Substitutions in a nanobody directed at a bacterial zinc-finger protein

A site made mostly of loops asks a binder to satisfy exposed backbone groups while accommodating both charged and nonpolar side chains. The target, a transcription factor zinc-finger domain-containing protein from Gammaproteobacteria, presented such a surface. Every structure and effect described here came from computational prediction, and none was measured.

Target sequence: MQCPKCLSDMTVIDYQGIEIDRCSDCFGMFFDHLEKEDLKALEGADSIDIGDEFVGARFNEILDVPCPKCNVKMDHVLHKEPFEIKFESCPQCHGAYFDAGEFRDYMEEEIFDQFQDIVRHIE

Starting nanobody: QVQLVESGGGLVQAGGTLKLSCAASGSISSMYAMAWYRQAPGKQRELVASIFRNGNTYYADSVKGRFTISKDNAENTLYLRMNSLKPEDTAVYYCKAFEWRGDRLQAYWGQGTQVTVSS

This is the structural model for those sequences.
């Protein structure tokens, strides 16, 4: 599986029974299937989203991002209020891609309820 | 449908400089991304550097600060300037382009150019 942002290989990480693909270079992450129950199981987001948020931010401006699984264009999910939440969502497989640091930020206590609600609506 | 032809490889002394070129048979201005990969004998092919449509670039840690990726949209050519070359940079270097064809991403590879860095 090839990272759609930095074009390096992605490696599979198994965290608490959830498989995550993470880019070996930029550390962006693809969740093949992301549901509300998966978010509850990922309390240790700092242990999986290990990338540099400044590196991740450089990729935020890349548009028309391909799904690493399906090779179709992903939907850019963007919610600005009350907290800014953005990521790519595949309309075909419903996977989600996050630049390094984004998932870690959204799992913060203040943001988490908004994030869960957004994930529920993209199913 | 896009053909890519690499050139500029060869034998160079350690510490030397080479500039690789990748000539495309069509426009590169609308490519999603272009990249250089390399494969040393007995090793997996690895990403060296990438450049996106918006001009953003990314480099593997092993070449950061020594290599520069660039492109010339008018000449439909991708470049890799390699400075401070080391023997471990010895590999076949490949050009790759990524193009949206409708709603599917299509990839094209070049045939490769050999770079050999002597100690």
């Amino acid at each position: 599986m090839q990272c759609p942002k930095c074009l390096s290989d992605m490696t599979v990480i198994d965290y608490q029974g959830i498989e995550i693909d993470r880019c070996s270079d930029c550390f962006g992450m693809f969740f093949d299937h992301l549901e509300k129950e998966d978010l509850k199981a990922l309390e240790g987001a700092d242990s999986i989203d290990i990338g540099d948020e400044f590196v991740g931010a450089r990729f935020n401006e890349i548009l028309d991002v391909p799904c690493p699984k399906c090779n179709v264009k992903m939907d850019h999910v963007l919610h600005k209020e009350p907290f800014e939440i953005k990521f790519e969502s595949c309309p075909q497989c419903h996977g989600a891609y996050f630049d390094a640091g984004e998932f870690r930020d959204y799992m913060e206590e203040e943001i988490f309820d908004q994030f869960q609600d957004i994930v529920r609506h993209i199913e | 449908q896009v053909q890519l032809v690499e050139s500029g490889g060869g034998l160079v002394q350690a510490g030397g400089t080479l500039k690789l070129s990748c000539a495309a048979s069509g426009s590169i201005s609308s490519m999603y991304a272009m990249a250089w990969y390399r494969q040393a004998p007995g090793k997996q092919r690895e990403l060296v550097a990438s450049i996106f449509r918006n001009g953003n670039t990314y480099y593997a840690d092993s070449v950061k600060g020594r290599f520069t990726i660039s492109k010339d949209n008018a000449e439909n050519t991708l470049y890799l300037r390699m400075n401070s070359l080391k023997p471990e940079d010895t590999a076949v270097y490949y050009c790759k382009a990524f193009e949206w064809r409708g709603d599917r991403l299509q990839a094209y590879w070049g045939q490769g150019t050999q770079v050999t860095v002597s100690s």

Numbering is sequential along each chain. Substitutions were made in the working design, meaning the best nanobody up to that point.

The first design combined S to K at position 50, R to S at 53, N to D at 56 and D to G at 103. Predicted affinity decreased sharply, and no reliable complex emerged. In the binder's CDR2 loop, S50 had rested against target L7, R53 had formed a salt bridge with target D64, and N56 had hydrogen-bonded to the backbone of target R58.

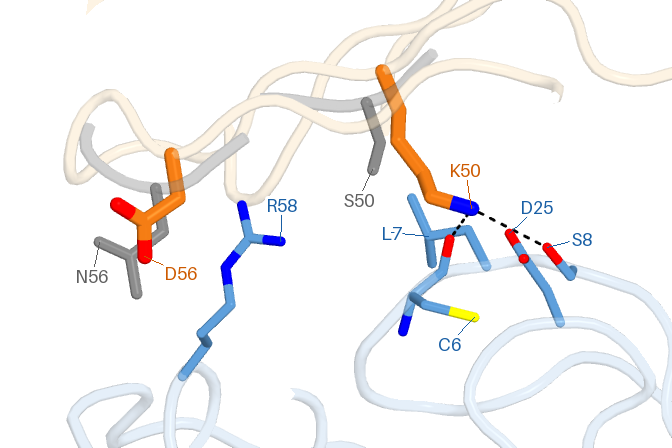
S to K at 50 and N to D at 56 near target L7 and R58, with old side chains gray, new ones orange and target residues blue. These views use one predicted model apiece and draw its polar contacts as dashes; the text follows the consensus of the predictions, so the two can differ.

Y to F at position 58 was predicted to be tolerated, and the working design was kept. Either ring lay against target C6, D25 and F59, suggesting that the tyrosine hydroxyl added little.

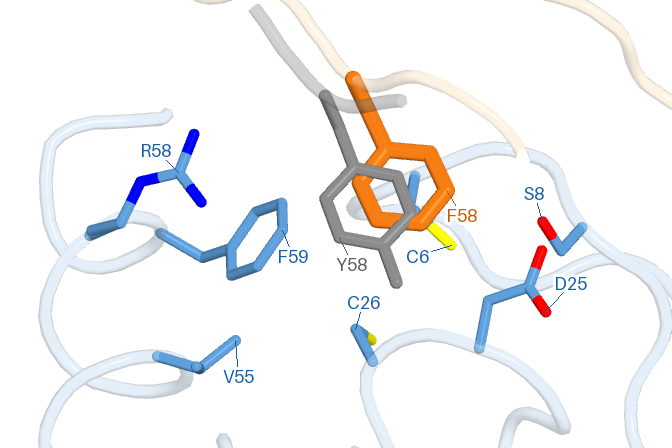
Y to F at 58, with target C6, D25 and F59.

With Y to G at position 32 and N to L at 54, computed binding went down steeply, leaving the binder's placement uncertain. Y32, in CDR1, had hydrogen-bonded to the backbone of target P4 and covered target I62, V65 and P66. Binder N54 had only grazed the target, so losing the ring seemed the likelier cause.

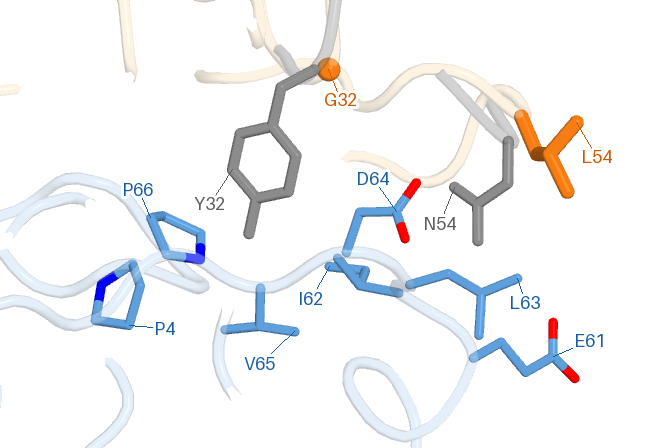
Y to G at 32 and N to L at 54, overlaid on the earlier pose beside target P4, I62 and P66.

S to F at position 50 was predicted to be severely damaging. No dependable complex was obtained, but the small serine had sat against target L7, where a phenyl ring probably lacked room.

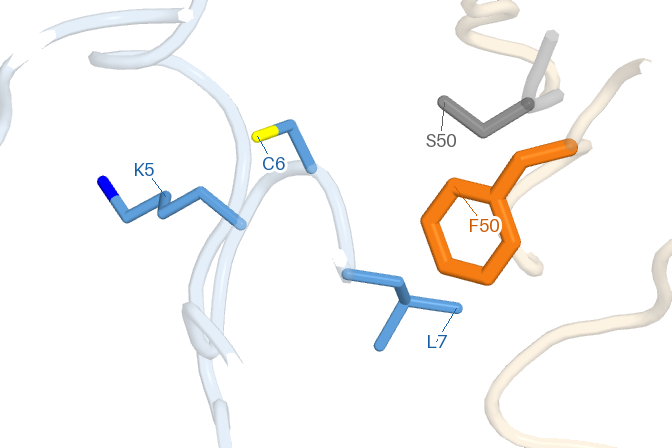
S to F at 50, with target K5, C6 and L7.

The next design carried F to S at position 52, Y to P at 58, R to K at 104 and L to V at 105. Predicted affinity decreased greatly, with no credible binding arrangement. Binder F52 had covered target K5, L7 and I62, and binder L105 had met target P66. Smaller side chains may have given up this packing, and proline may have distorted CDR2.

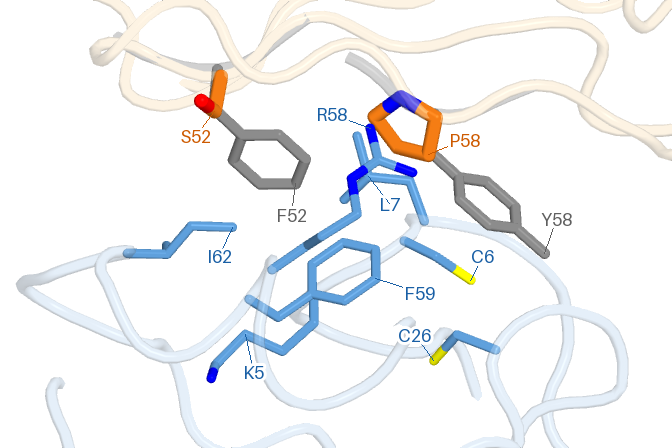
Y to P at 58 and F to S at 52, overlaid on the earlier pose near target C6, L7, F59 and I62.

R to G at position 53 left computed binding essentially unchanged and was not adopted. The salt bridge to target D64 vanished, as did packing of binder Y32 on target V65 and binder S50 on target L7. The ion pair appeared dispensable, perhaps because its attraction barely repaid the cost of displacing water.

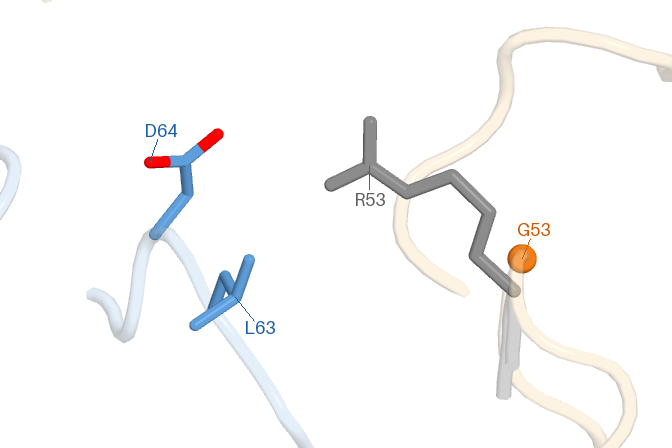
R to G at 53, with target L63 and D64.

D to N at position 103, in CDR3, was predicted to be advantageous and entered the working design. Aspartate had only brushed target N71, V72 and K73, whereas asparagine hydrogen-bonded to the K73 backbone. An amide can donate a hydrogen bond where a carboxylate cannot, a plausible source of the gain.

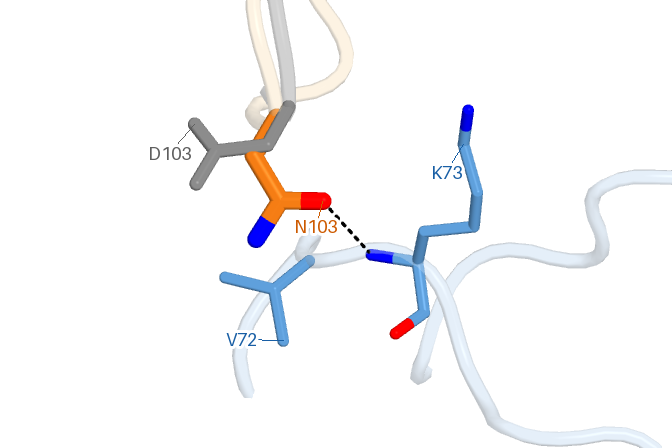
D to N at 103, with target V72 and K73.

Combining A to S at position 33, N to H at 56, K to S at 96 and N to M at 103 sent computed binding far down. Binder K96 and N103 had hydrogen-bonded to target Q2 and K73, respectively. Those bonds may have been lost, but the new complex was too uncertain to tell.

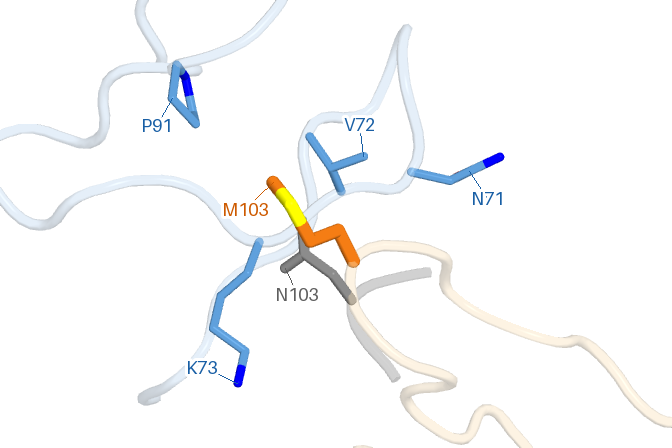
N to M at 103, overlaid on the earlier pose beside target N71, V72 and K73.

For Y to I at position 32, R to N at 53, Y to R at 58 and F to Q at 98, predicted affinity decreased. Binder R58 gained a salt bridge with target D25, but binder I32 and N53 made no lasting contact, and Q98 scarcely reached target L7, which phenylalanine had covered. The losses apparently outweighed the new charge pair.

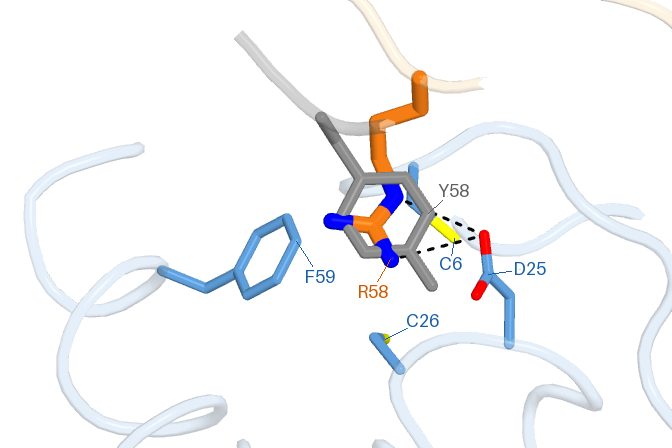
Y to R at 58, with target C6, D25 and F59.

A design with Y to N at position 32, F to Y at 52, R to Y at 53 and Y to V at 58 was predicted to be highly damaging. Binder N32 and Y52 hydrogen-bonded to the target backbone at D64 and K5, respectively. These bonds seemingly could not offset losing binder Y32's packing, the salt bridge to target D64 and the bond from binder K96 to target Q2.

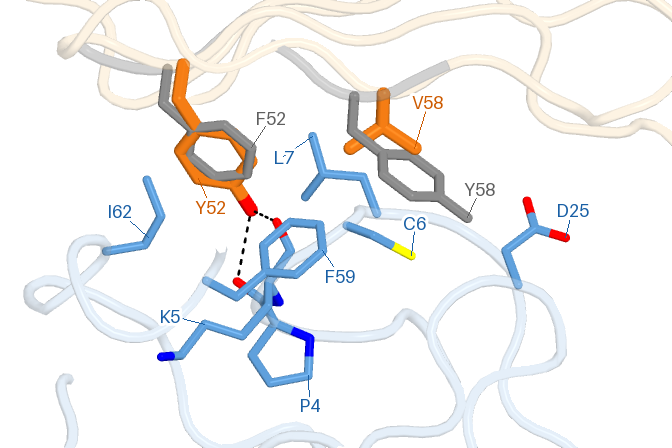
F to Y at 52 and Y to V at 58, with target K5, C6, L7 and F59.

When Y to N at position 32 was paired with N to V at 103, computed binding went down heavily. The binder could not be placed reliably. Asparagine lacks tyrosine's broad ring and valine's side chain cannot hydrogen-bond, so either substitution could have contributed.

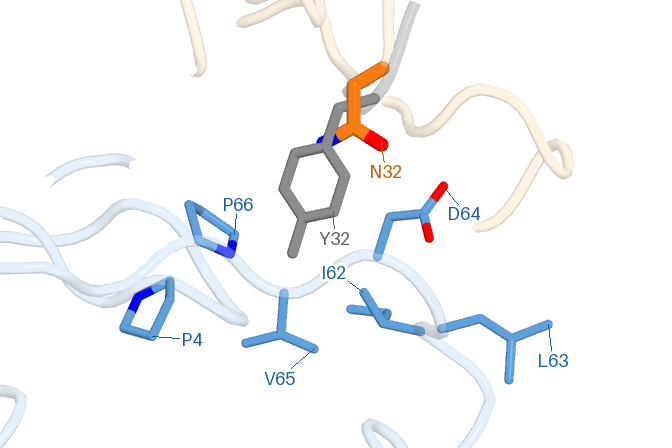
Y to N at 32, with target P4, I62, V65 and P66.

With Y to H at position 58 and F to Y at 98, predicted affinity increased, and both were carried forward. Histidine gave up contact with target F59 but hydrogen-bonded to target S8 and D25, while the ring at 98 stayed against target L7. Binder F52 also gained contact with target C6, and binder N103 bonded to target K73 through its own backbone. The histidine bonds may have helped, although neither substitution was tested alone.

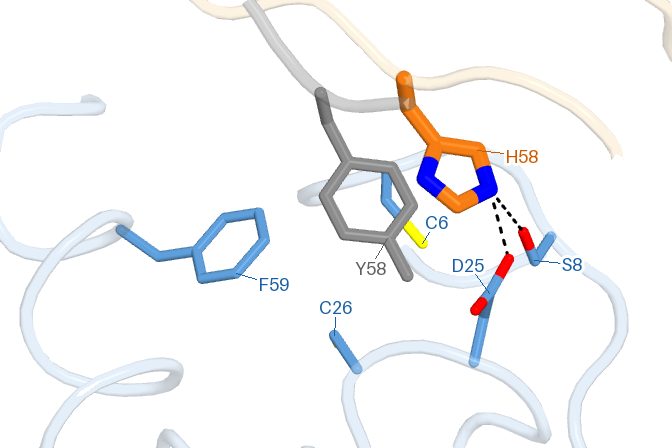
Y to H at 58, with target C6, S8, D25 and F59.

Together, Y to A at position 32, A to F at 33, Y to F at 98 and L to H at 105 were predicted to be very damaging, and gave no trustworthy complex. Possible causes included removal of the Y32 ring, crowding near target L7 at binder position 33, and a polar replacement for the leucine against target P66.

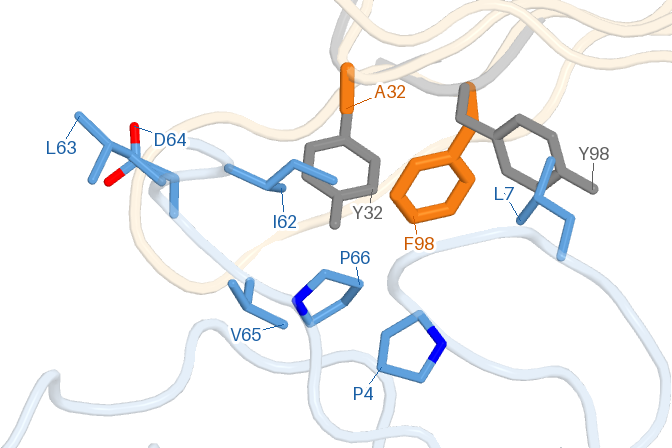
Y to A at 32 and Y to F at 98, overlaid on the earlier pose near target P4, L7, I62 and P66.

After N to Y at position 54 and N to E at 103, predicted affinity decreased markedly. Neither new residue held a contact. The backbone bond to target K73 disappeared, and binder F52 left target I62. Restoring a negative charge at 103 may have contributed, consistent with the earlier preference for asparagine over aspartate.

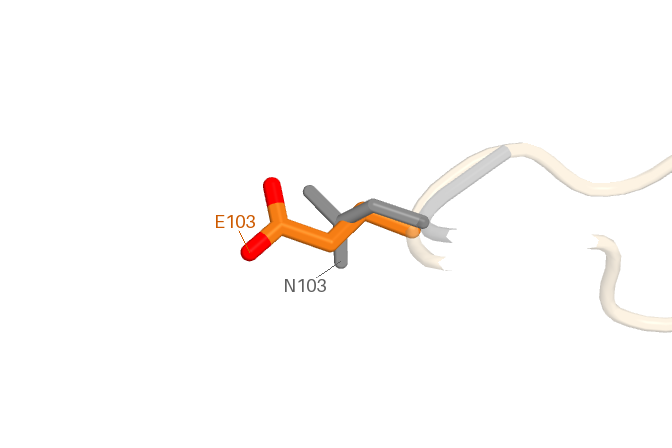
N to E at 103, with the old binder laid onto the new pose and no target residue near enough to draw.

Another design joined R to Y at position 53, H to N at 58, Y to F at 98 and R to L at 104. Computed binding went up, and this became the working design. In place of the salt bridge, binder Y53 lay against target I62 and hydrogen-bonded to the backbone of target E61 and L63. Binder N58 retained only target C6, F98 stayed on target L7, and L104 met target V72 without arginine's bond to target C70. The new contacts pointed to Y53, but it had also appeared in a much poorer combination and could not be credited alone.

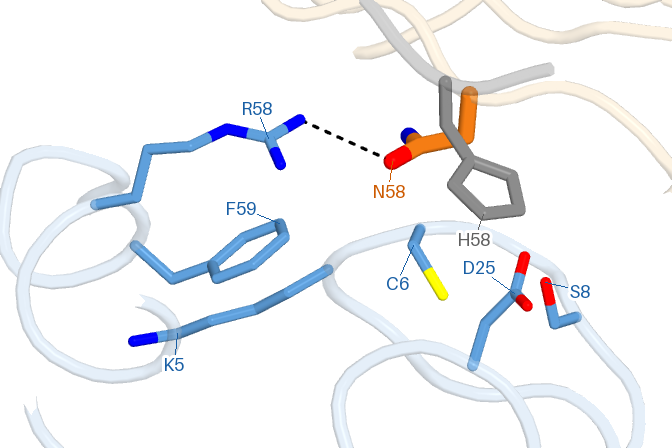
H to N at 58, with target C6, S8 and D25.

The combination of W to D at position 100, G to Q at 102, N to Y at 103 and L to Y at 105 was predicted to be strongly damaging. Tryptophan had spanned target D64, V65, P66, V72 and K73 and hydrogen-bonded to the D64 backbone. Aspartate offered only a salt bridge to target K73. New bonds from binder Q102 and Y105 apparently could not make up for that broad packing.

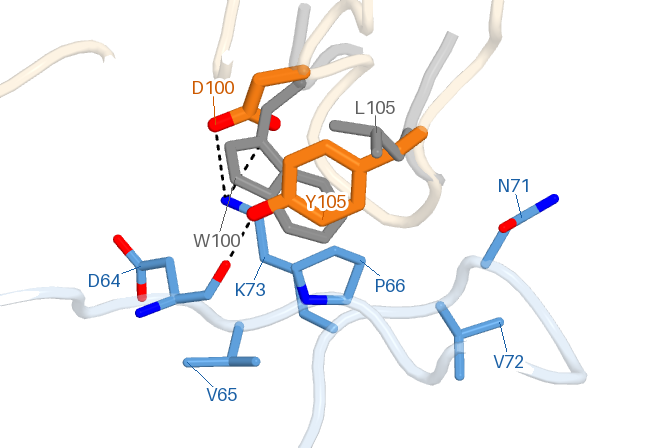
W to D at 100 and L to Y at 105, with target D64, P66, V72 and K73.

The best design overall carried R to Y at position 53, Y to N at 58, D to N at 103 and R to L at 104. Its predicted affinity was greatly increased over the start, and its interface was modelled with moderate confidence.

Final sequence: QVQLVESGGGLVQAGGTLKLSCAASGSISSMYAMAWYRQAPGKQRELVASIFYNGNTNYADSVKGRFTISKDNAENTLYLRMNSLKPEDTAVYYCKAFEWRGNLLQAYWGQGTQVTVSS

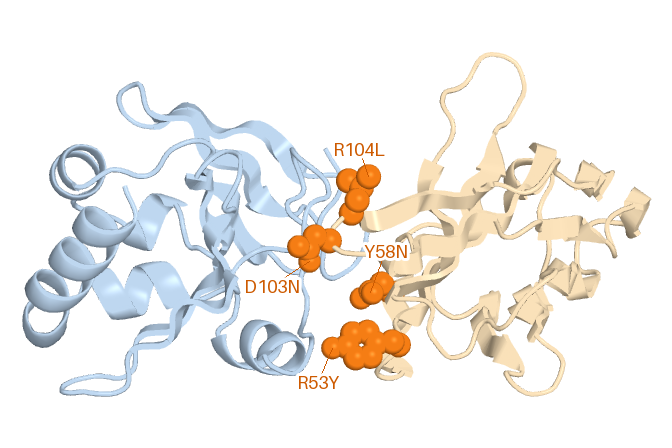
The final complex, with the target pale blue, the binder pale orange and side chains that differ from the start as orange spheres.

The predictions favored a binder with aromatic side chains over the target's nonpolar patches: Y32 on target I62 and P66, F52 on target L7 and I62, F or Y at 98 on target L7, and W100 across target P66 and V72. Around these they favored a small serine at 50, a neutral asparagine at 103 and leucine at 105, each hydrogen-bonded to the target backbone. Binder positions 53 and 58 accepted more variety, and neither required a salt bridge. The predictions disfavored bulk at 50 and an acid at 103 and, on evidence from combined substitutions only, removal of the rings at 32, 52, 98 or 100.